Editing a nanobody against a bacterial amidase

A surface that mixes hydrocarbon with charge poses a particular problem: a binder has to cover the greasy parts without stranding the polar groups beside them. This site on an N-acetylmuramoyl-L-alanine amidase from a Gammaproteobacteria bacterium is such a surface, with leucine, alanine and threonine on a helical face among lysine, arginine and glutamine, and a stretch of strand alongside. All structures and outcomes here are computed predictions of the interface, and none comes from a laboratory measurement.

The target sequence, possibly one domain of the enzyme, is: MRLGEVRFALVHHDACADTGFHYRITASGKTEACASESERVGRAHCIEIALEGDFSGRPPDDPQLKGLRALLLTLKQRYPRIAIGGHRQVRGEKTTCPGRRFPLRELLDWSRSGLLAERDAALEADVERQYRPPN

The starting binder, a nanobody of 120 residues, is: QVQLQESGGGLVQAGGSLRLSCAASGSLASIDIMGWYRQAPGKQRELVAHSLNDFPINYADSVKGRFTISRDNAKNTVYLQMNSLKPEDTAVYYCNALEIDDSNRVYNYWGQGTQVTVSS

The predicted pose of the binder on its target:
């Protein structure tokens, strides 16, 4: 079944039984592809991302969170309006996934700030004149 | 800071191959995301391939099975191997890199582009 228009990226712990996954991020922060982004593996319009681990009692280590941010940036480049969220934020689903200690608010604030950090303004202006980057 | 320079473009007949190179002036080890984009005349720029570290994570449907992104850290270079080229692959090809620092700031680097022209 085809996924259709991509609108959301949802974060899960890897033992979540309610969905398949497009991507799995190991505890060390490596990304493993599990399915094509064109396939539906869970919810319609959603890219489903699993993090290895149990975050009910402790947060992910920094390397794993960096790996997740890197994956999410590739998705924002492919789908500029993609909204990022955690499984427990889905209406009608009763779950703590990805875990109570997963730093979901910090991740969402980062994703919503629109922050792609700009380098020195003079250097960035020169780079922008040379490219046609995505809008 | 990283500066990117593409090379390897040129004129090639349909069915041929080219390998594009993207040389970096800094260490690729600090770069989290590499990408190749292309823009044909009168079209919007499109993603061709993404690599997350050494892992090719995505290809455009139009190039799957024909193009391969790769990285050689010893040579500080990213490649796009393009096989079975078609006239529709004619475009300017751009290398892109994204780096996430320890404060979660993102730095975006682009090459100047290299022309690929595929004749029938």
């Amino acid at each position: 079944m085809r996924l259709g228009e991509v609108r959301f990226a949802l974060v899960h712990h890897d033992a979540c039984a309610d969905t398949g996954f497009h991507y799995r991020i190991t505890a060390s922060g490596k990304t493993e592809a599990c399915a094509s982004e064109s396939e539906r593996v869970g919810r319609a319009h959603c890219i489903e991302i699993a993090l290895e681990g149990d975050f009910s009692g402790r947060p992910p280590d920094d390397p794993q969170l960096k790996g997740l941010r890197a994956l999410l940036l590739t998705l924002k480049q492919r789908y500029p309006r993609i909204a990022i969220g955690g499984h427990r934020q889905v209406r009608g689903e009763k779950t703590t996934c990805p875990g109570r200690r997963f730093p979901l608010r910090e991740l969402l604030d980062w994703s919503r700030s629109g922050l792609l950090a700009e380098r020195d303004a003079a250097l960035e202006a020169d780079v922008e004149r040379q490219y046609r980057p995505p809008n | 800071q990283v500066q990117l320079q593409e090379s390897g473009g040129g004129l090639v007949q349909a069915g041929g191959s080219l390998r594009l190179s993207c040389a970096a002036s800094g260490s690729l080890a600090s770069i989290d995301i590499m990408g190749w984009y292309r823009q044909a005349p009168g079209k919007q720029r499109e993603l061709v391939a993404h690599s997350l570290n050494d892992f090719p994570i995505n290809y455009a449907d139009s190039v799957k099975g024909r193009f391969t992104i790769s990285r050689d850290n010893a040579k500080n270079t990213v490649y796009l191997q393009m096989n079975s080229l078609k006239p529709e692959d004619t475009a300017v090809y751009y290398c892109n890199a994204l780096e996430i620092d320890d404060s979660n700031r993102v730095y975006n680097y682009w090459g100047q582009g290299t022309q690929v022209t595929v004749s029938s």

Numbering runs sequentially along each chain and follows no antibody scheme. At the start, the binder's CDR1 and CDR3 lie against the target's helix from K66 to R78, with CDR3 also reaching the target's W110. CDR2 spans that helix and the strand residues Y23, T31 and A33, while the binder's framework residues Y37 and L47 meet the target's Q77 and R78. Each mutant carries one binder edit and is compared with the running best, initially the starting design.

N104I, in CDR3, is predicted to weaken binding. The asparagine packs against the target's R69 and hydrogen bonds to it, while its backbone bonds to the target's W110. Isoleucine keeps the backbone bond and packs on both residues, but the bond to R69 goes and the pose shifts. The extra hydrocarbon contact apparently does not pay for leaving the arginine without that polar partner.

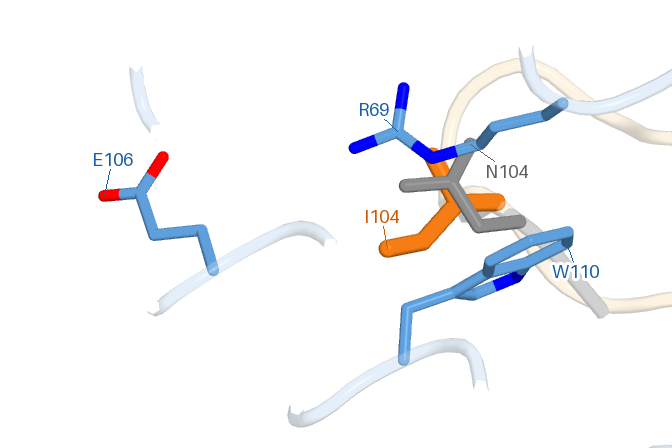
N104I beside the target's R69, E106 and W110, with the old side chain gray, the new one orange and target residues blue. Each close-up shows one of several predicted models, with close polar atoms joined by dashes; only those that persist from model to model count as bonds in the text.

With R105P, the next position along CDR3, computed binding goes down sharply. The arginine has no lasting contact with the target, yet the mutant cannot be placed with confidence. Lost contacts do not explain this; proline may force a backbone shape that the loop cannot accommodate.

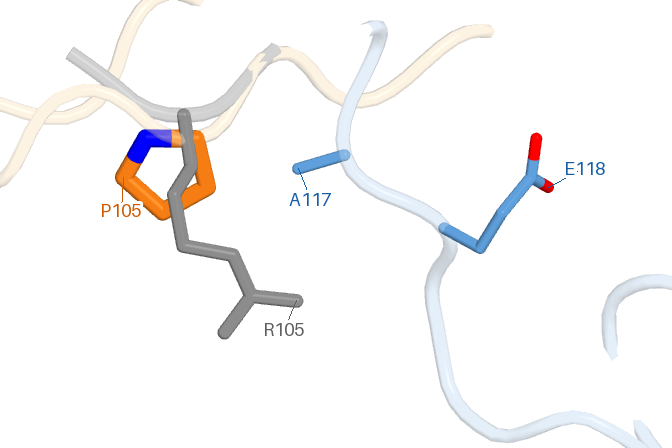
R105P, with the mutant superimposed on the earlier design's pose, near the target's A117 and E118.

D32Y, in CDR1, is far inferior by the score. The aspartate forms a salt bridge with the target's K66, and with tyrosine there is no reliable pose. A bulky neutral ring is probably a poor substitute for a small carboxylate facing a lysine.

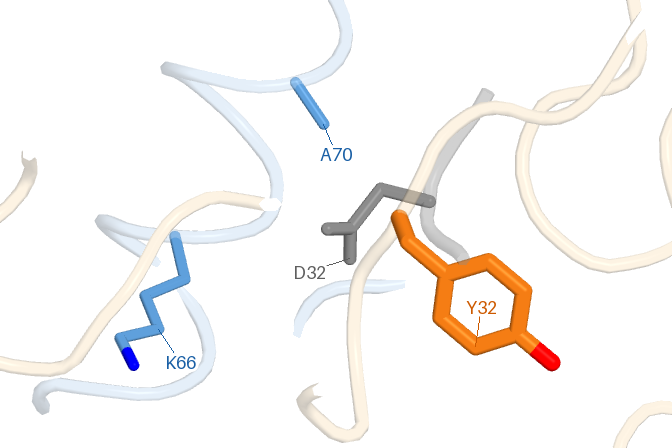
D32Y with the target's K66 and A70.

The CDR2 edit I57V is predicted to weaken binding greatly. Isoleucine packs against the target's Y23, whereas the valine mutant shifts its pose and meets Y23 through a backbone hydrogen bond. The shorter side chain may fill the space less well, although the contacts alone hardly account for so large an effect.

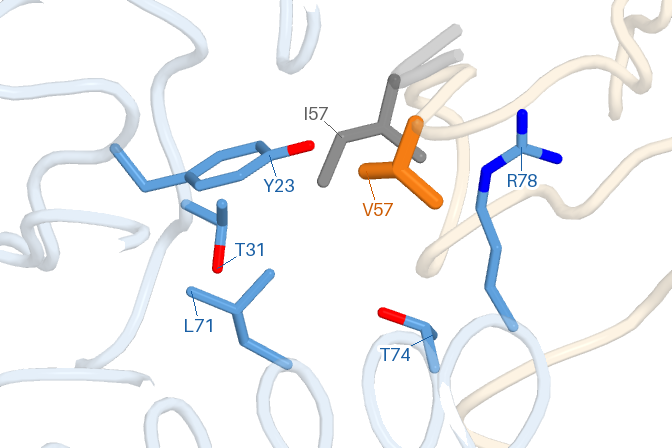
I57V among the target's Y23, T31, L71, T74 and R78.

Computed binding falls steeply with L52V, also in CDR2. Leucine lies between the target's strand and helix, touching T31, A70 and L71, and the valine mutant has no dependable placement. Valine is shorter and branches closer to the backbone, so it probably cannot fill the same space.

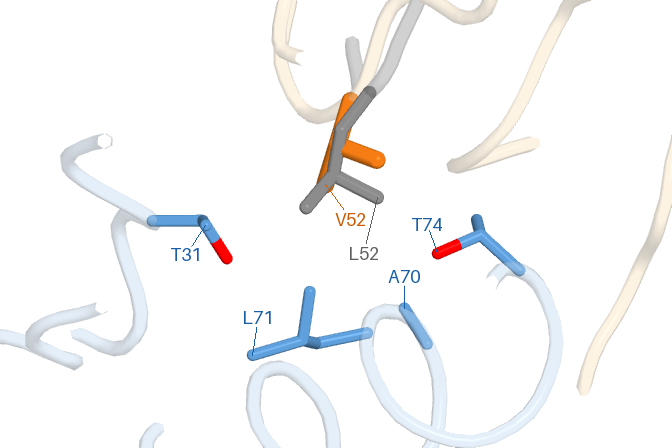
L52V with the target's T31, A70, L71 and T74.

N58R, further along CDR2, is inferior by the score. Asparagine rests against the target's R78; arginine does too, but brings like charges together. The pose shifts, the binder's I57 moves from the target's Y23 to T74, and the salt bridge from the binder's D32 to K66 is lost. Repulsion is a plausible cause of the rearrangement.

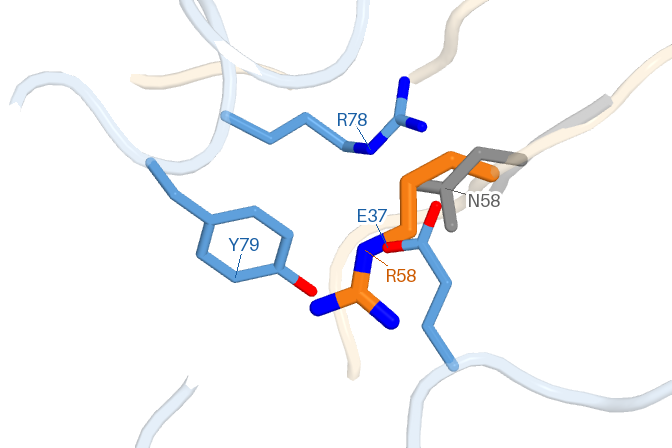
N58R near the target's E37, R78 and Y79.

I33V, in CDR1, is predicted to strengthen binding. Isoleucine packs on the target's A70, L73 and T74, and valine keeps A70 and T74 while giving up L73. As the pose shifts, the binder's V106 gains contact with the target's W110 and L115. A smaller side chain here may let CDR3 settle more snugly. This mutant becomes the running best.

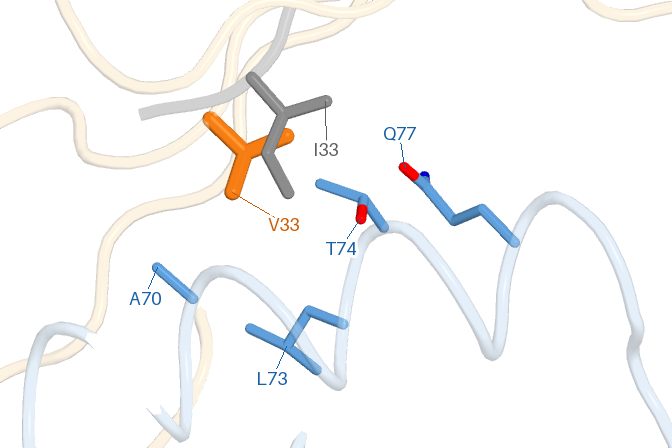
I33V facing the target's A70, L73, T74 and Q77.

With P56V, in CDR2, computed binding goes up. Proline makes no persistent contact, while valine packs on the target's Y23 and T31. In the shifted pose, the binder's N53 hydrogen bonds to the backbone of T31, its L47 packs on Q77 and its H50 on R78. In exchange, the binder's V33, L52 and I57 lose their packing on A70, T74 and Y23, respectively. Both the new hydrophobic contact and a freer backbone could contribute. The running best now carries I33V and P56V.

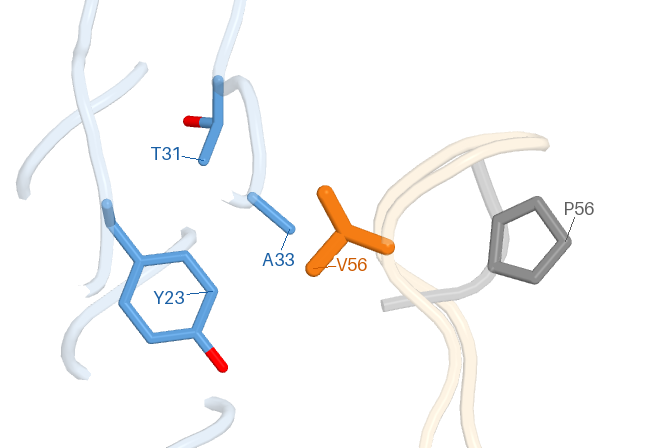
P56V beside the target's Y23, T31 and A33.

The CDR3 edit L98P is far inferior by the score. Leucine covers the target's L73 and Q77, and proline reaches only L73. The binder also loses the D32 salt bridge, the L47 contact with Q77 and the N53 bond to T31. Such scattered losses suggest that proline disturbs the seating of the binder as well as removing hydrocarbon surface.

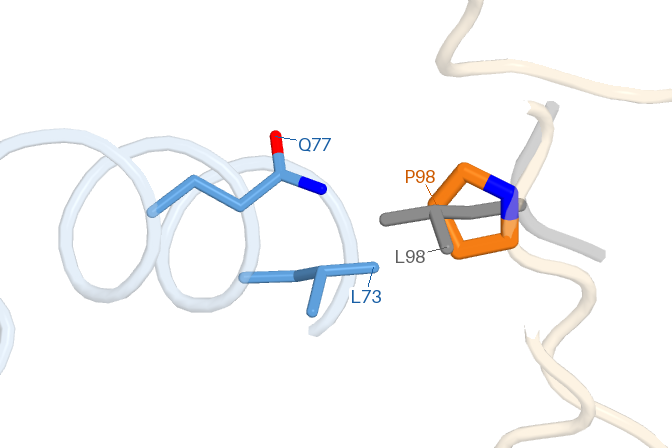
L98P with the target's L73 and Q77.

I100F, also in CDR3, is predicted to weaken binding substantially. Isoleucine fits against the target's R69, A70 and L73, and its backbone hydrogen bonds to K66. Phenylalanine leaves the pose uncertain. Both side chains are hydrophobic, so the likely difficulty is fitting a broad, rigid ring against this part of the helix.

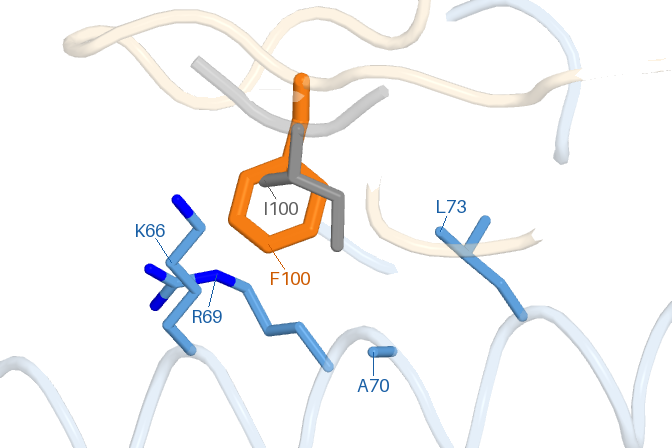
I100F against the target's K66, R69, A70 and L73.

L98E, in CDR3 again, sends computed binding far down. Where leucine packs on the target's L73 and Q77, glutamate yields no trustworthy pose. Burying a carboxylate against L73 would be costly, and together with the proline result this suggests a need for a nonpolar side chain with leucine's reach.

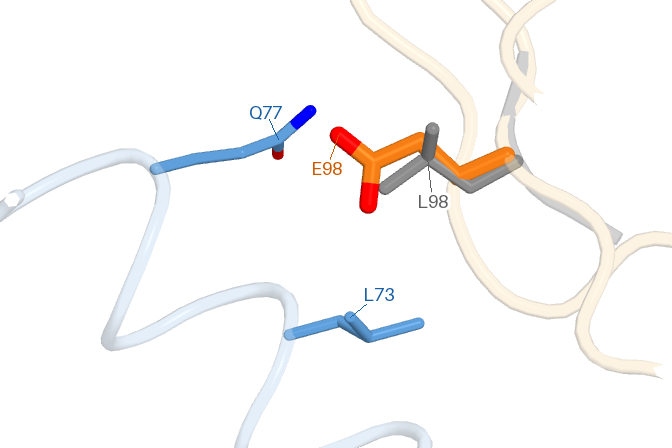
L98E, with the mutant overlaid on the earlier design's pose, beside the target's L73 and Q77.

By the score, L52I in CDR2 is greatly inferior. Isoleucine keeps the target's L71 and picks up T74, but loses leucine's contacts with T31 and A70. The pose shifts, and although the binder's V33 regains A70, its L47 leaves Q77 and its N53 and N58 lose their hydrogen bonds to T31 and R78. Isoleucine matches leucine in size but branches next to the backbone like valine, so shape seems to be what matters.

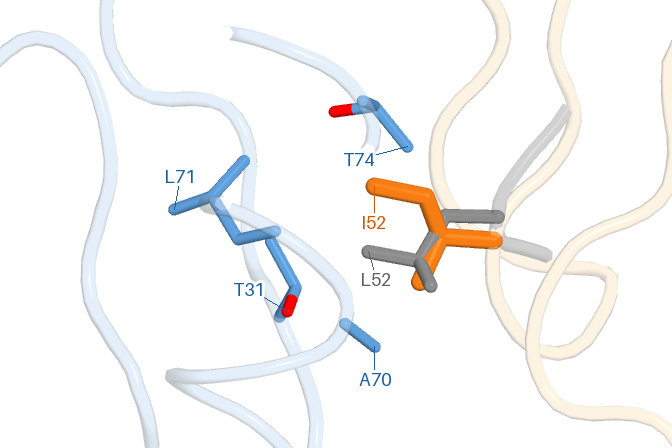
L52I among the target's T31, A70, L71 and T74.

V106D, in CDR3, is predicted to weaken binding by a wide margin. In this comparison valine packs on the target's L73 and L116, with a backbone bond to R119. Aspartate keeps L73 and both packs on and hydrogen bonds to the target's W110. The pose shifts, the binder's N104 loses its backbone bond to W110, and its V92 meets the target's Y131. The new bond probably cannot offset placing a charge in such nonpolar surroundings.

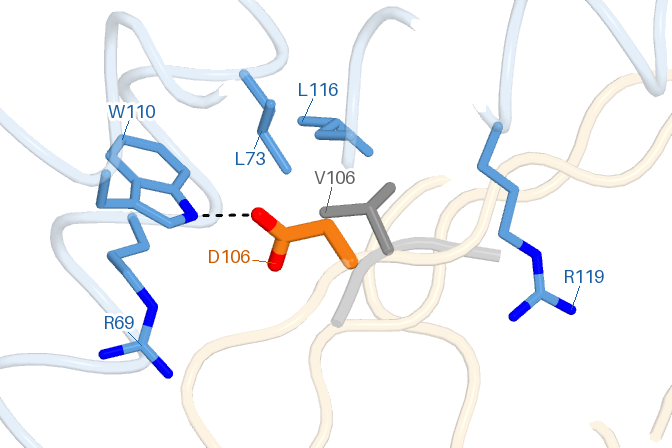
V106D with the target's R69, L73, W110, L116 and R119.

F55E, in CDR2, is superior by the score. Phenylalanine only grazes the target's A33. Glutamate forms a salt bridge with the target's K30, packs on its E32 and hydrogen bonds to the backbone of A33, while the binder's V106 gains contact with L115. This strand seems to offer more to a carboxylate than to an aromatic ring. F55E joins I33V and P56V in the running best.

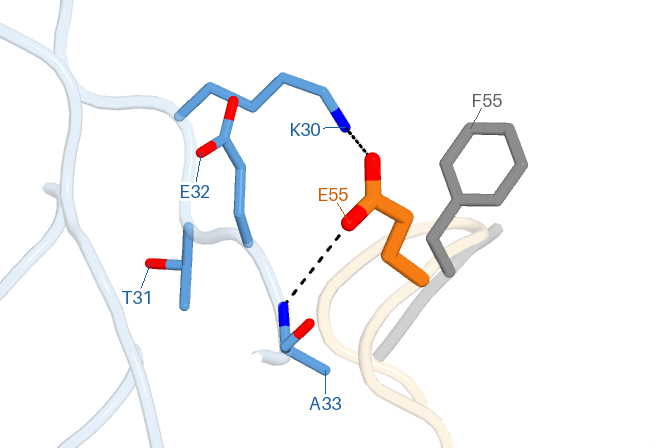
F55E alongside the target's K30, T31, E32 and A33.

Computed binding goes down with V106S in CDR3. Valine here packs on the target's L73, W110 and L115, which serine merely brushes. The penalty is milder than for aspartate, consistent with both edits giving up hydrophobic packing and only aspartate adding a charge.

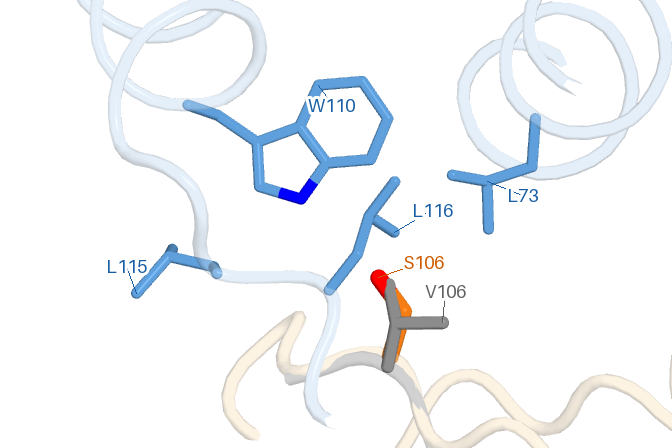
V106S, with the old binder superimposed on the new pose, near the target's L73, W110, L115 and L116.

I100S, in the same loop, is far inferior by the score. Isoleucine's packing on the target's R69, A70 and L73 and its backbone bond to K66 give way to faint contact with K66 and L73, though the binder's D32 now touches A70. Taken with phenylalanine, serine suggests that this position needs a medium-sized aliphatic side chain.

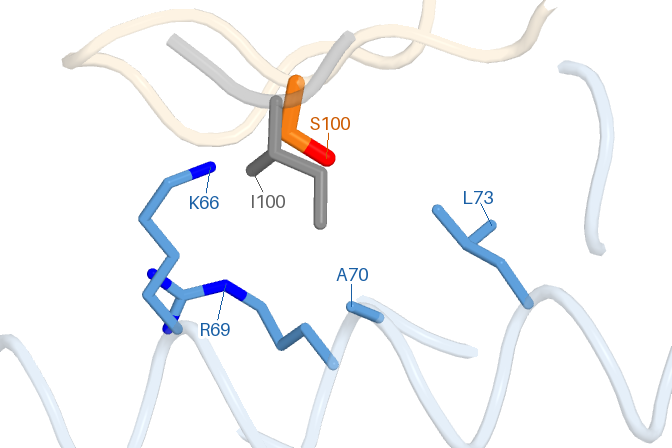
I100S with the target's K66, R69, A70 and L73.

E55D, in CDR2, leaves computed binding essentially unchanged. The shorter aspartate keeps the salt bridge to the target's K30 but drops the contacts with E32 and A33, and the binder's V56 no longer packs on Y23. That points to the charge pairing as the useful feature here. The running best keeps glutamate.

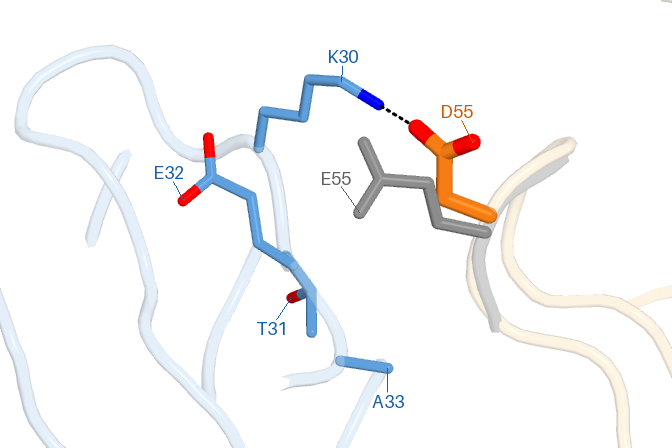
E55D beside the target's K30, T31, E32 and A33.

N58G, in CDR2, is predicted to weaken binding severely. Asparagine now both packs on and hydrogen bonds to the target's R78, and glycine has no consistent contact. The pose shifts, with the binder's L47, E55 and V106 losing their packing on Q77, E32 and L115, and its Q112 meeting the target's Y131. Read with N58R, this suggests that R78 is best met by a polar side chain without positive charge.

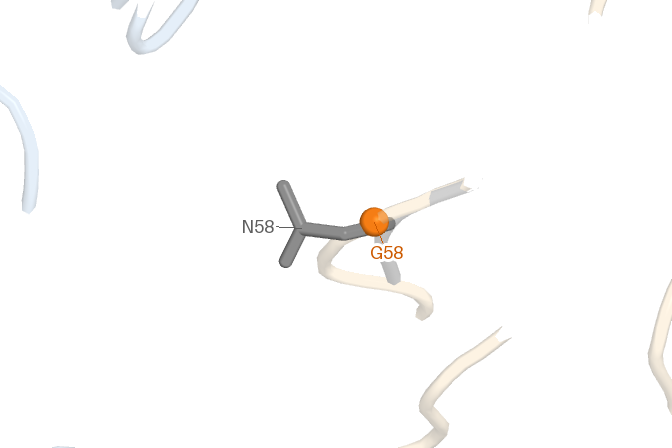
N58G, with the old binder overlaid on the new pose and no target residue near enough to be drawn.

The best design overall carries I33V, F55E and P56V. It is far superior to the start by the score, and its predicted interface is a confident one.

Its sequence is: QVQLQESGGGLVQAGGSLRLSCAASGSLASIDVMGWYRQAPGKQRELVAHSLNDEVINYADSVKGRFTISRDNAKNTVYLQMNSLKPEDTAVYYCNALEIDDSNRVYNYWGQGTQVTVSS

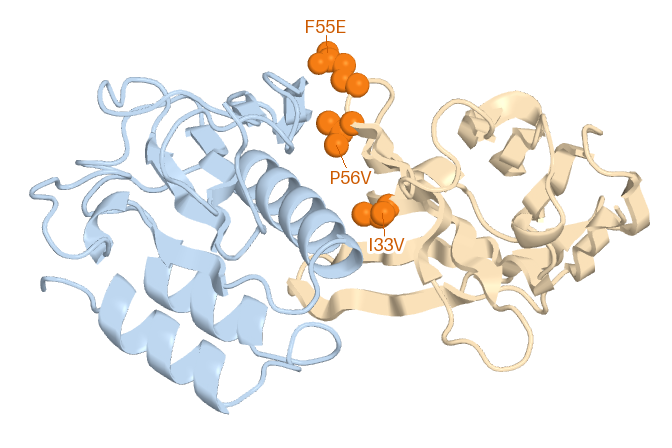
The whole final complex, with the target pale blue, the binder pale orange and the side chains that differ from the start as orange spheres.

For this target, the predictions favor a closely fitted aliphatic core. The binder's L52 sits against the target's T31, A70 and L71, while its L98, I100 and V106 surround the target's L73. Valine is preferred to isoleucine at binder position 33, facing T74, and to proline at 56, facing Y23 and T31. Position 57 favors isoleucine over valine, at least in the starting design.

Around that core, the predictions favor acids opposite the lysines and neutral hydrogen bonding groups opposite the arginines. That means aspartate at binder position 32 for the target's K66, glutamate or aspartate at 55 for K30, and asparagines at 58 and 104 for R78 and R69. The binder's Y37, H50, N53 and N96 also make hydrogen bonds in the final model, but their importance is untested.

The changes that the predictions disfavor are charged or small polar residues in the core, aromatic rings at binder positions 32 and 100, branching next to the backbone at 52, proline at 98 or 105, isoleucine at 104, and either a positive charge or a missing side chain opposite the target's R78.